Mutations in a minibinder designed against Agarivorans acylphosphatase

The target was acylphosphatase from Agarivorans.

Target sequence: MFCLKALAKGKVQGVGYRYHTQLKALKLDLVGYAKNLDSGDVEVVAEGEEAKLLELLSHLHQASPYAAVQEVKTLKMLPIEQLSYSGFNTY

Starting binder sequence: SNFENLSEAEREAALQELMEVADELVRYMFEKGMKHLKDDAEELYEAINAGELEASQRLMDELMQRVQAQ

The two are predicted to dock like this:
């Protein structure tokens, strides 16, 4: 299992971006969160199978038709021994 | 979240985004056999159609939590 941490940058704090991300994560059996930061970025933390995390990372570029994503920056992708979250939430 | 600063166009876009997510979530719920959450989904649709952005976000959060608890 792996932990992905990424920042989505651009016009990304629309209501739908985090919810579309959450729904994709649920379909991929990933846990974690999508959070609006004070910077205007969306922070995404996800844990699960590496292949599913790469699918989520790809999705973050086009998660919402109302978002204008300029960059998705991968901050870390690290192996983990156990899941840190019980579901995938928005904040 | 700062809803009182949203323009009318921004509120309408947010409600349309919530409708799109709700439709996909309902399909996921039915694929997973979660028929007993149908009334929760109907309540969410009603809030969105009424233009109640704040209530719609609360109901979306609640439905997502119940879906994940299955």
């Amino acid at each position: 299992m792996f932990c992905l941490k990424a920042l989505a940058k651009g016009k990304v704090q629309g209501v739908g971006y985090r919810y579309h991300t959450q729904l994709k994560a649920l379909k991929l059996d990933l846990v974690g969160y999508a959070k609006n930061l004070d910077s205007g970025d969306v922070e995404v933390v996800a844990e699960g199978e590496e292949a599913k995390l790469l699918e989520l990372l790809s999705h973050l570029h086009q998660a919402s038709p109302y978002a204008a994503v300029q960059e998705v920056k991968t901050l870390k992708m690290l192996p983990i021994e156990q899941l840190s979250y019980s579901g995938f939430n928005t904040y | 979240s700062n809803f009182e600063n949203l323009s009318e166009a921004e509120r309408e876009a947010a409600l349309q985004e919530l409708m799109e997510v709700a439709d996909e979530l309902v399909r996921y719920m039915f694929e997973k056999g979660m028929k007993h959450l149908k009334d929760d989904a109907e309540e969410l649709y009603e809030a969105i159609n009424a233009g109640e952005l704040e209530a719609s976000q609360r109901l979306m959060d609640e439905l997502m939590q119940r879906v994940q608890a299955q």

None of these binders was made or assayed; all structures and binding effects are computed predictions.

The first variant changed Asp61 to Gln and Gln65 to Arg in the binder's third helix, and was predicted to be strongly deleterious. In the starting design, Asp61 lay against target Tyr19 and hydrogen-bonded to it, while Gln65 hydrogen-bonded to target Asn89. The variant could not be placed reliably on the target, possibly because the longer side chains disturbed these bonds. The starting sequence remained the working design.

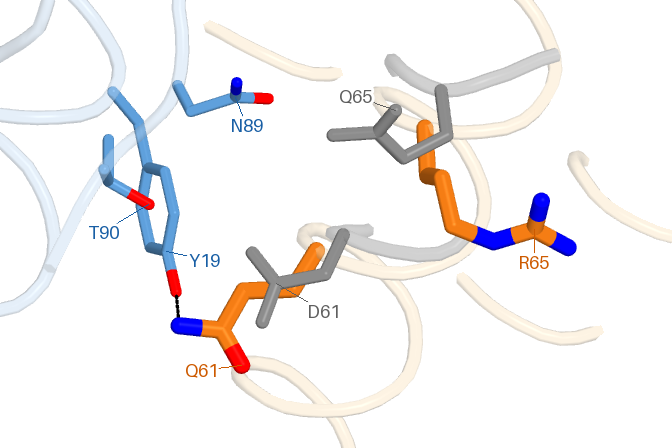
Asp61 to Gln and Gln65 to Arg, with old side chains gray, new ones orange, and target Tyr19, Asn89 and Thr90 blue. Dashes in these pictures mark polar contacts in a single prediction; the text goes by what most predictions agree on, which may be fewer bonds.

With Leu25 to Val and Asp61 to Glu, the modelled interaction became much weaker. Leu25, in the binder's first helix, had rested against target Leu23, and no dependable binding mode remained. Both mutations conserved chemistry but altered reach: valine may have fallen short of Leu23, or glutamate may have carried its carboxylate too far for target Tyr19.

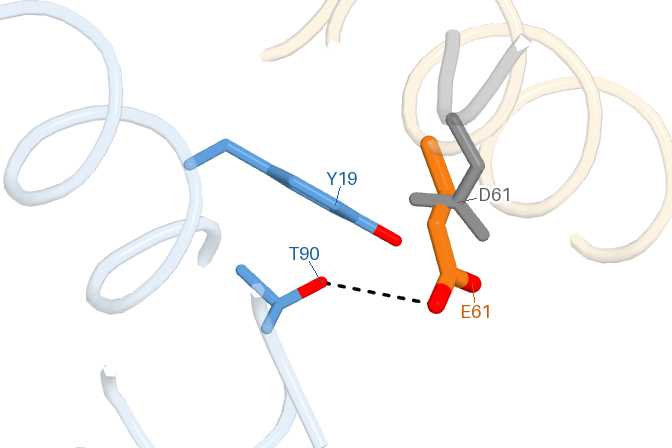
Asp61 to Glu beside target Tyr19 and Thr90.

Tyr28 to Arg together with Gln68 to Val was expected to hurt greatly. Tyr28 had lain against target Lys27, and Gln68 had contacted target Leu26, Gly87 and Phe88, hydrogen-bonding to the Phe88 backbone. The new complex was uncertain. Arginine could have been repelled by the lysine, and a valine side chain cannot form hydrogen bonds.

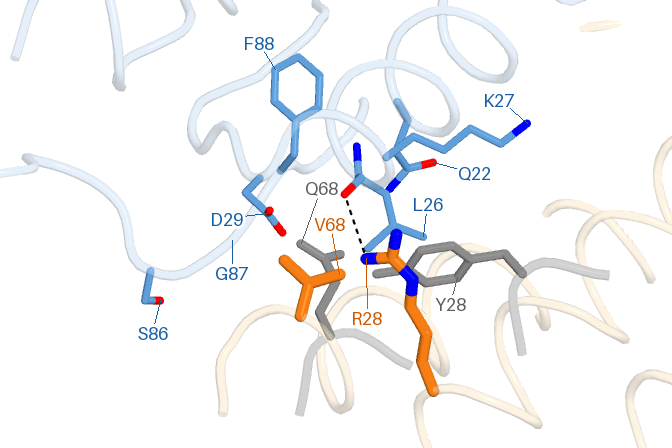
Tyr28 to Arg and Gln68 to Val with target Leu26, Lys27, Gly87 and Phe88.

Ala13 to Leu and Leu25 to Pro, both in the first helix, were predicted to be highly deleterious as a pair. Ala13 had made no lasting contact with the target, whereas Leu25 had met target Leu23. No reliable complex emerged. Proline lacks the amide hydrogen needed within a helix and may have distorted this one.

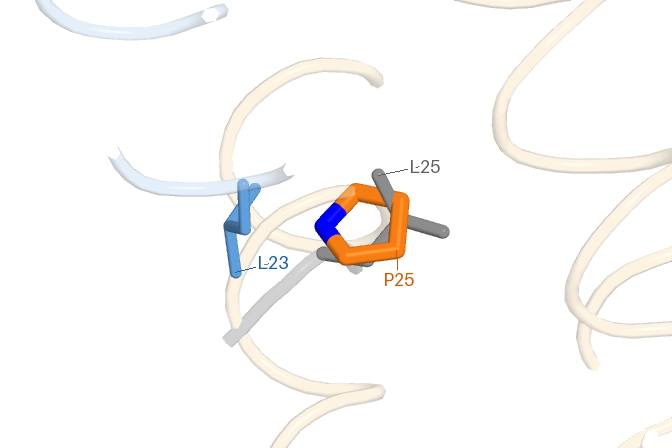
Leu25 to Pro near target Leu23, with the variant overlaid on the earlier design's pose.

Changing Glu17 to Ile and Leu25 to Tyr weakened the modelled interaction. Glu17, in the first helix, had hydrogen-bonded to target Ser64 and the backbone of target Gly16 while lying against target Tyr66. The variant's position on the target was unclear. Isoleucine's inability to form those bonds, or the bulk of tyrosine beside target Leu23, could have been responsible.

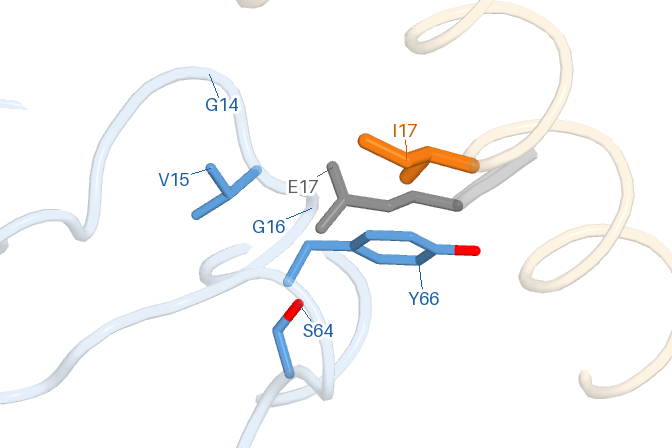
Glu17 to Ile among target Gly14, Val15, Gly16, Ser64 and Tyr66.

The next variant, Ala14 to Val in the first helix with Gln57 to His in the third, was expected to hurt. His57 kept the backbone hydrogen bond that Gln57 had made to target Tyr19 and also leaned against that residue. However, Ala14 had contacted target Val15, whereas Val14 only grazed target Gly14, and binder Leu18 lost Val15 too. Looser packing on this target loop may have outweighed the gain.

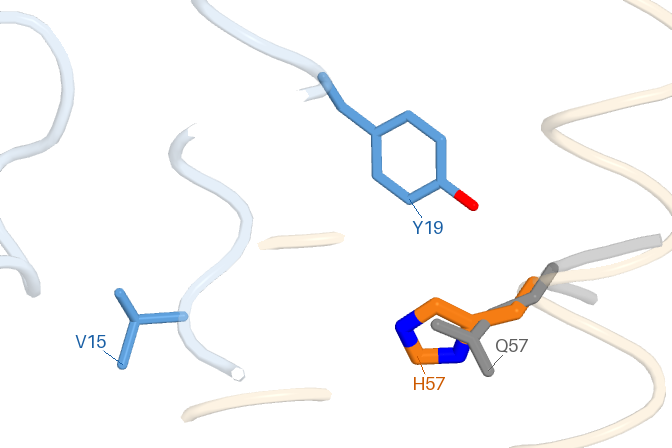
Gln57 to His with target Val15 and Tyr19.

Pairing Ala13 to Gln with Gln57 to His was predicted to be deleterious. Gln13 reached target Tyr66, and His57 added packing and further hydrogen bonding to target Tyr19. Binder Glu17 shifted its packing from target Gly16 to Val15. These contacts, mostly gains, did not explain the result. Histidine at position 57 was common to this variant and the preceding one, which suggested, without proving, a poor fit.

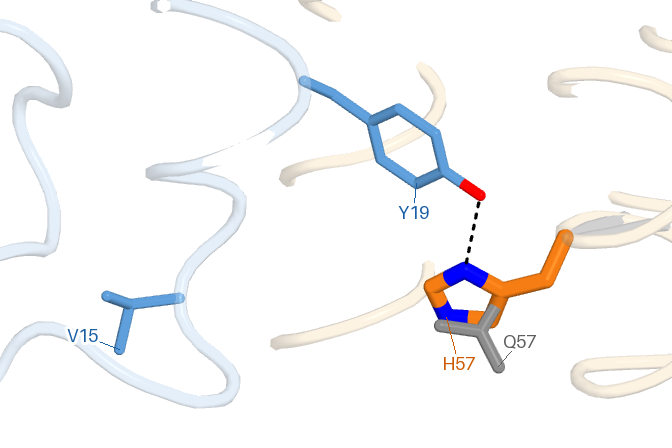
Gln57 to His beside target Val15 and Tyr19.

When Val21 was changed to Phe and Gln57 to Trp, the modelled interaction grew far weaker. Val21, in the first helix, had sat against target Tyr19 and His20, so both mutations brought aromatic rings near Tyr19. The variant had no well-defined placement. Tryptophan alone, or the two rings together, may have crowded the site.

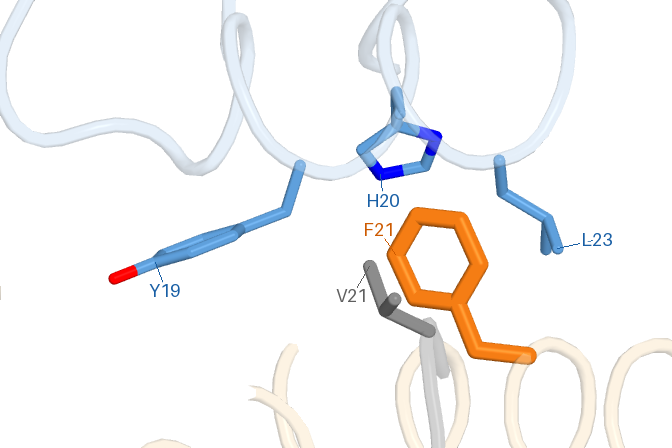
Val21 to Phe with target Tyr19, His20 and Leu23.

Glu24 to Ala with Gln68 to Tyr was expected to hurt severely. Glu24, in the first helix, had contacted target Leu23, and Gln68 had tied the end of the third helix to the backbone of target Phe88. No trustworthy complex was obtained. Alanine may have left Leu23 less covered, and a rigid tyrosine may have been unable to reproduce glutamine's hydrogen bond.

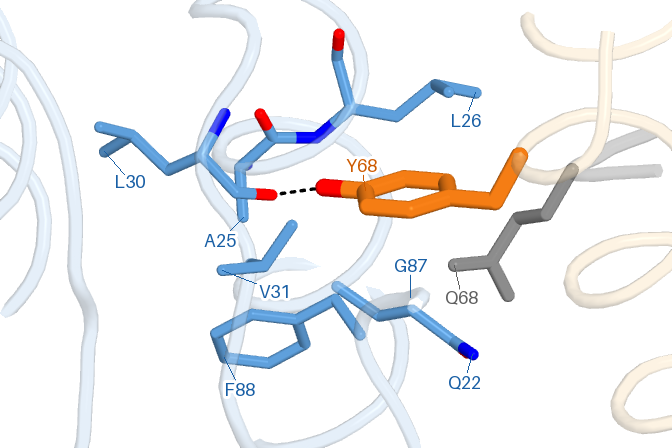
Gln68 to Tyr amid target residues including Gln22, Leu26, Gly87 and Phe88.

A variant carrying Glu20 to Gly and Lys38 to Leu was predicted to be deleterious. Glu20 had rested on target Tyr66, while Lys38, in the second helix, had no persistent partner on the target. The bound arrangement became doubtful. Glycine removes a side chain and tends to loosen helices, offering a plausible cause, although Leu38 could also have contributed.

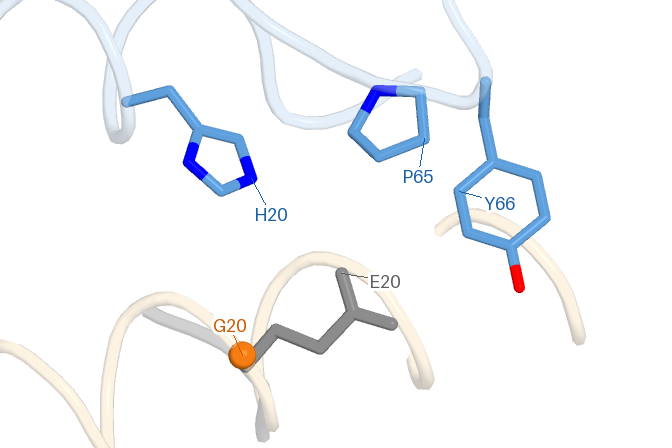
Glu20 to Gly near target His20, Pro65 and Tyr66.

Gln16 to Val and Leu25 to Glu made the modelled interaction much weaker. Gln16, in the first helix, had only brushed target Tyr66. The variant could not be positioned with confidence, perhaps because it put a charge next to hydrophobic target Leu23. Every replacement of Leu25 had fared poorly, though always alongside another mutation.

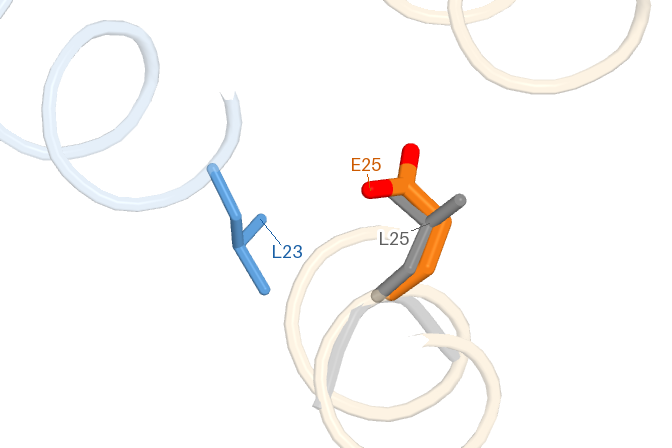
Leu25 to Glu near target Leu23, with the variant superimposed on the earlier design's pose.

Ala13 to Pro combined with Asp61 to Gln was expected to hurt greatly. The contacts of Asp61 with target Tyr19 gave way to an unresolved complex. Proline may have disrupted the first helix, but all three variants lacking Asp61 had suffered large predicted losses, suggesting that its short acidic side chain suited Tyr19. The working design was still the starting sequence.

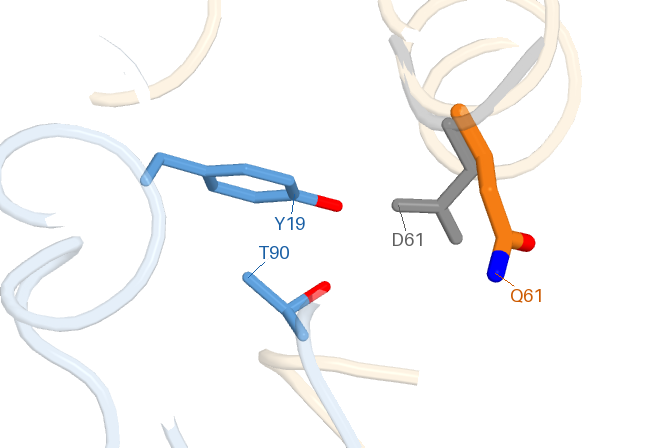
Asp61 to Gln beside target Tyr19 and Thr90.

Val21 to Phe with Phe30 to Lys was predicted to be beneficial, and this variant became the working design. Phe21 retained valine's contacts with target Tyr19 and His20 and extended to target Leu23. Position 30, further along the first helix, did not steadily engage the target before or after. Binder Met64 gained target Leu23 and binder Glu17 gained target Val15, while binder Ala14 and Leu18 lost Val15 and Gln57 lost its backbone hydrogen bond. The phenyl ring probably covered the target helix more fully, although its effect was not separated from that of Lys30. The earlier loss with Phe21 therefore seemed to involve its partner, Trp57.

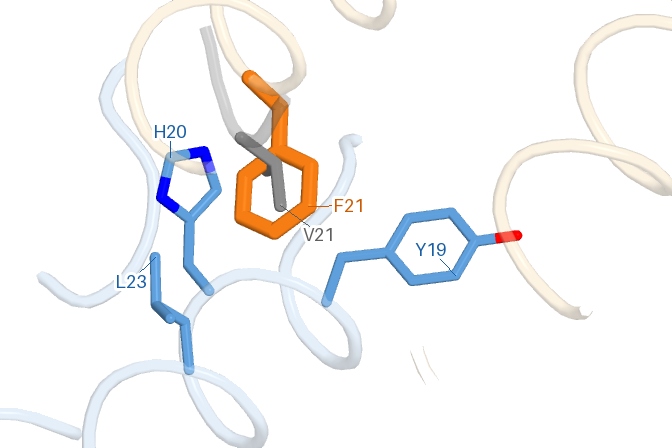
Val21 to Phe alongside target Tyr19, His20 and Leu23.

On this background, Ala13 to Gln and Gln16 to Leu strengthened the modelled interaction, and both were carried forward. Gln13 came into glancing contact with target Tyr66, and Leu16 only skimmed that ring, as Gln16 had. Such small contact changes did not account for the gain. Leucine may have offered Tyr66 a more hydrophobic neighbor or steadied the binder helix.

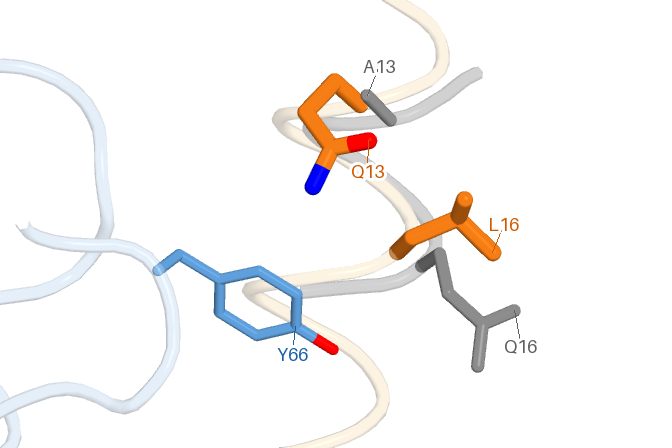
Ala13 to Gln and Gln16 to Leu near target Tyr66.

Met64 to Phe and Gln68 to Met, both in the third helix, were predicted to be strongly deleterious and were not kept. Met64 had fitted against target Gln22 and Leu23, and Gln68 against target Leu26 and Phe88. No convincing binding mode remained. Phenylalanine may have been too bulky, and methionine, like valine and tyrosine before it, lacked the amide that had bonded to the Phe88 backbone.

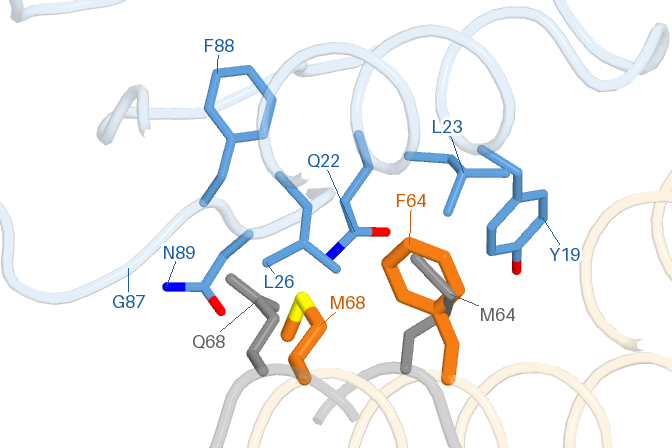
Met64 to Phe and Gln68 to Met with target Gln22, Leu23, Leu26 and Phe88.

Gln57 to Leu together with Met64 to Leu was expected to help, and both entered the working design. Where Gln57 had scarcely reached target Tyr19, Leu57 settled against both target Val15 and Tyr19. Leu64 kept target Gln22 and exchanged Leu23 for Tyr19, and binder Leu16 now lay against target Tyr66. The two new leucines appeared to give Tyr19 a better nonpolar enclosure without the bulk of aromatic rings.

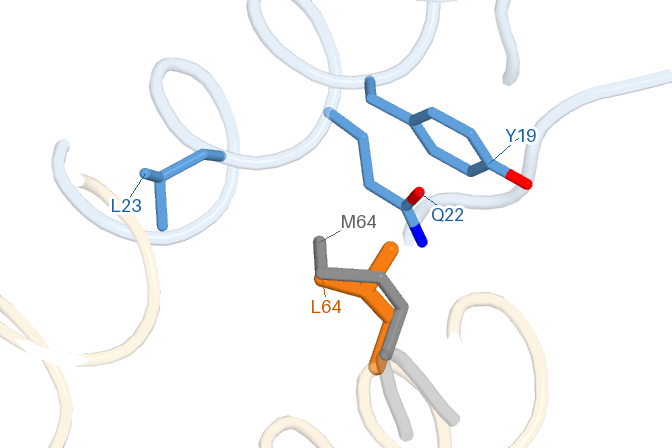
Met64 to Leu with target Tyr19, Gln22 and Leu23.

With Phe3 to Asn and Leu57 to Gln, the modelled interaction became far weaker, leaving the working design unchanged. Position 3, in a binder loop, had no stable target contact with either residue. Gln57 lost target Val15 and only brushed Tyr19. Binder Leu16 lost its packing with target Tyr66, binder Leu18 lost Val15, and binder Glu17 lost its bond to the target Gly16 backbone, although binder Glu20 gained a hydrogen bond to Tyr66. Leu57 probably helped seat the binder against the target loop, but an effect of Asn3 on the binder's fold could not be excluded.

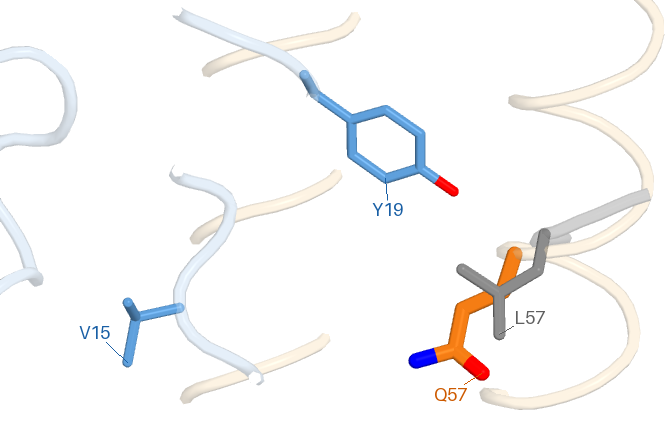
Leu57 to Gln beside target Val15 and Tyr19.

The best design overall thus carried Ala13 to Gln, Gln16 to Leu, Val21 to Phe, Phe30 to Lys, Gln57 to Leu and Met64 to Leu. Its interface was modelled with confidence, and its predicted interaction was far stronger than that of the starting design.

Final binder sequence: SNFENLSEAEREQALLELMEFADELVRYMKEKGMKHLKDDAEELYEAINAGELEASLRLMDELLQRVQAQ

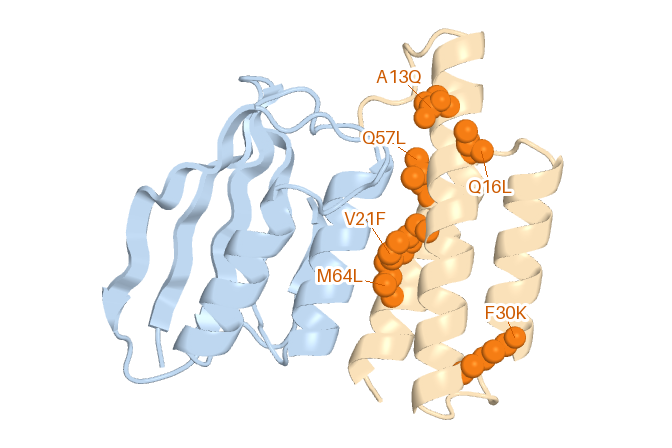
The whole final complex, with the target pale blue, the binder pale orange, and side chains that differ from the start as orange spheres.

Taken together, the predictions favored a binder that surrounded target Tyr19, and nearby Val15 and Leu23, with well-fitted hydrophobic side chains: phenylalanine at binder position 21, leucines at 18, 57 and 64, and methionine at 60. Binder Ala14 sat against target Val15, binder Leu16 and Glu20 against target Tyr66, and binder Tyr28 against target Leu23 and Lys27. Polar binder residues anchored this patch, with Glu17 bonding to the backbone of target Val15 and Gly16, Glu20 to His20, Asp61 to Tyr19, Gln65 to Asn89 and Gln68 to the Phe88 backbone, while Glu24 formed a salt bridge with target Lys27.

The predictions disfavored variants that replaced binder Asp61, Gln68 or Leu25, although Leu25 was not among the final contacts. They also disfavored those that removed the glutamate at 17, put proline or glycine in the first helix, or had histidine or tryptophan at 57. Because mutations always came in pairs, each of these single-position preferences remained an inference.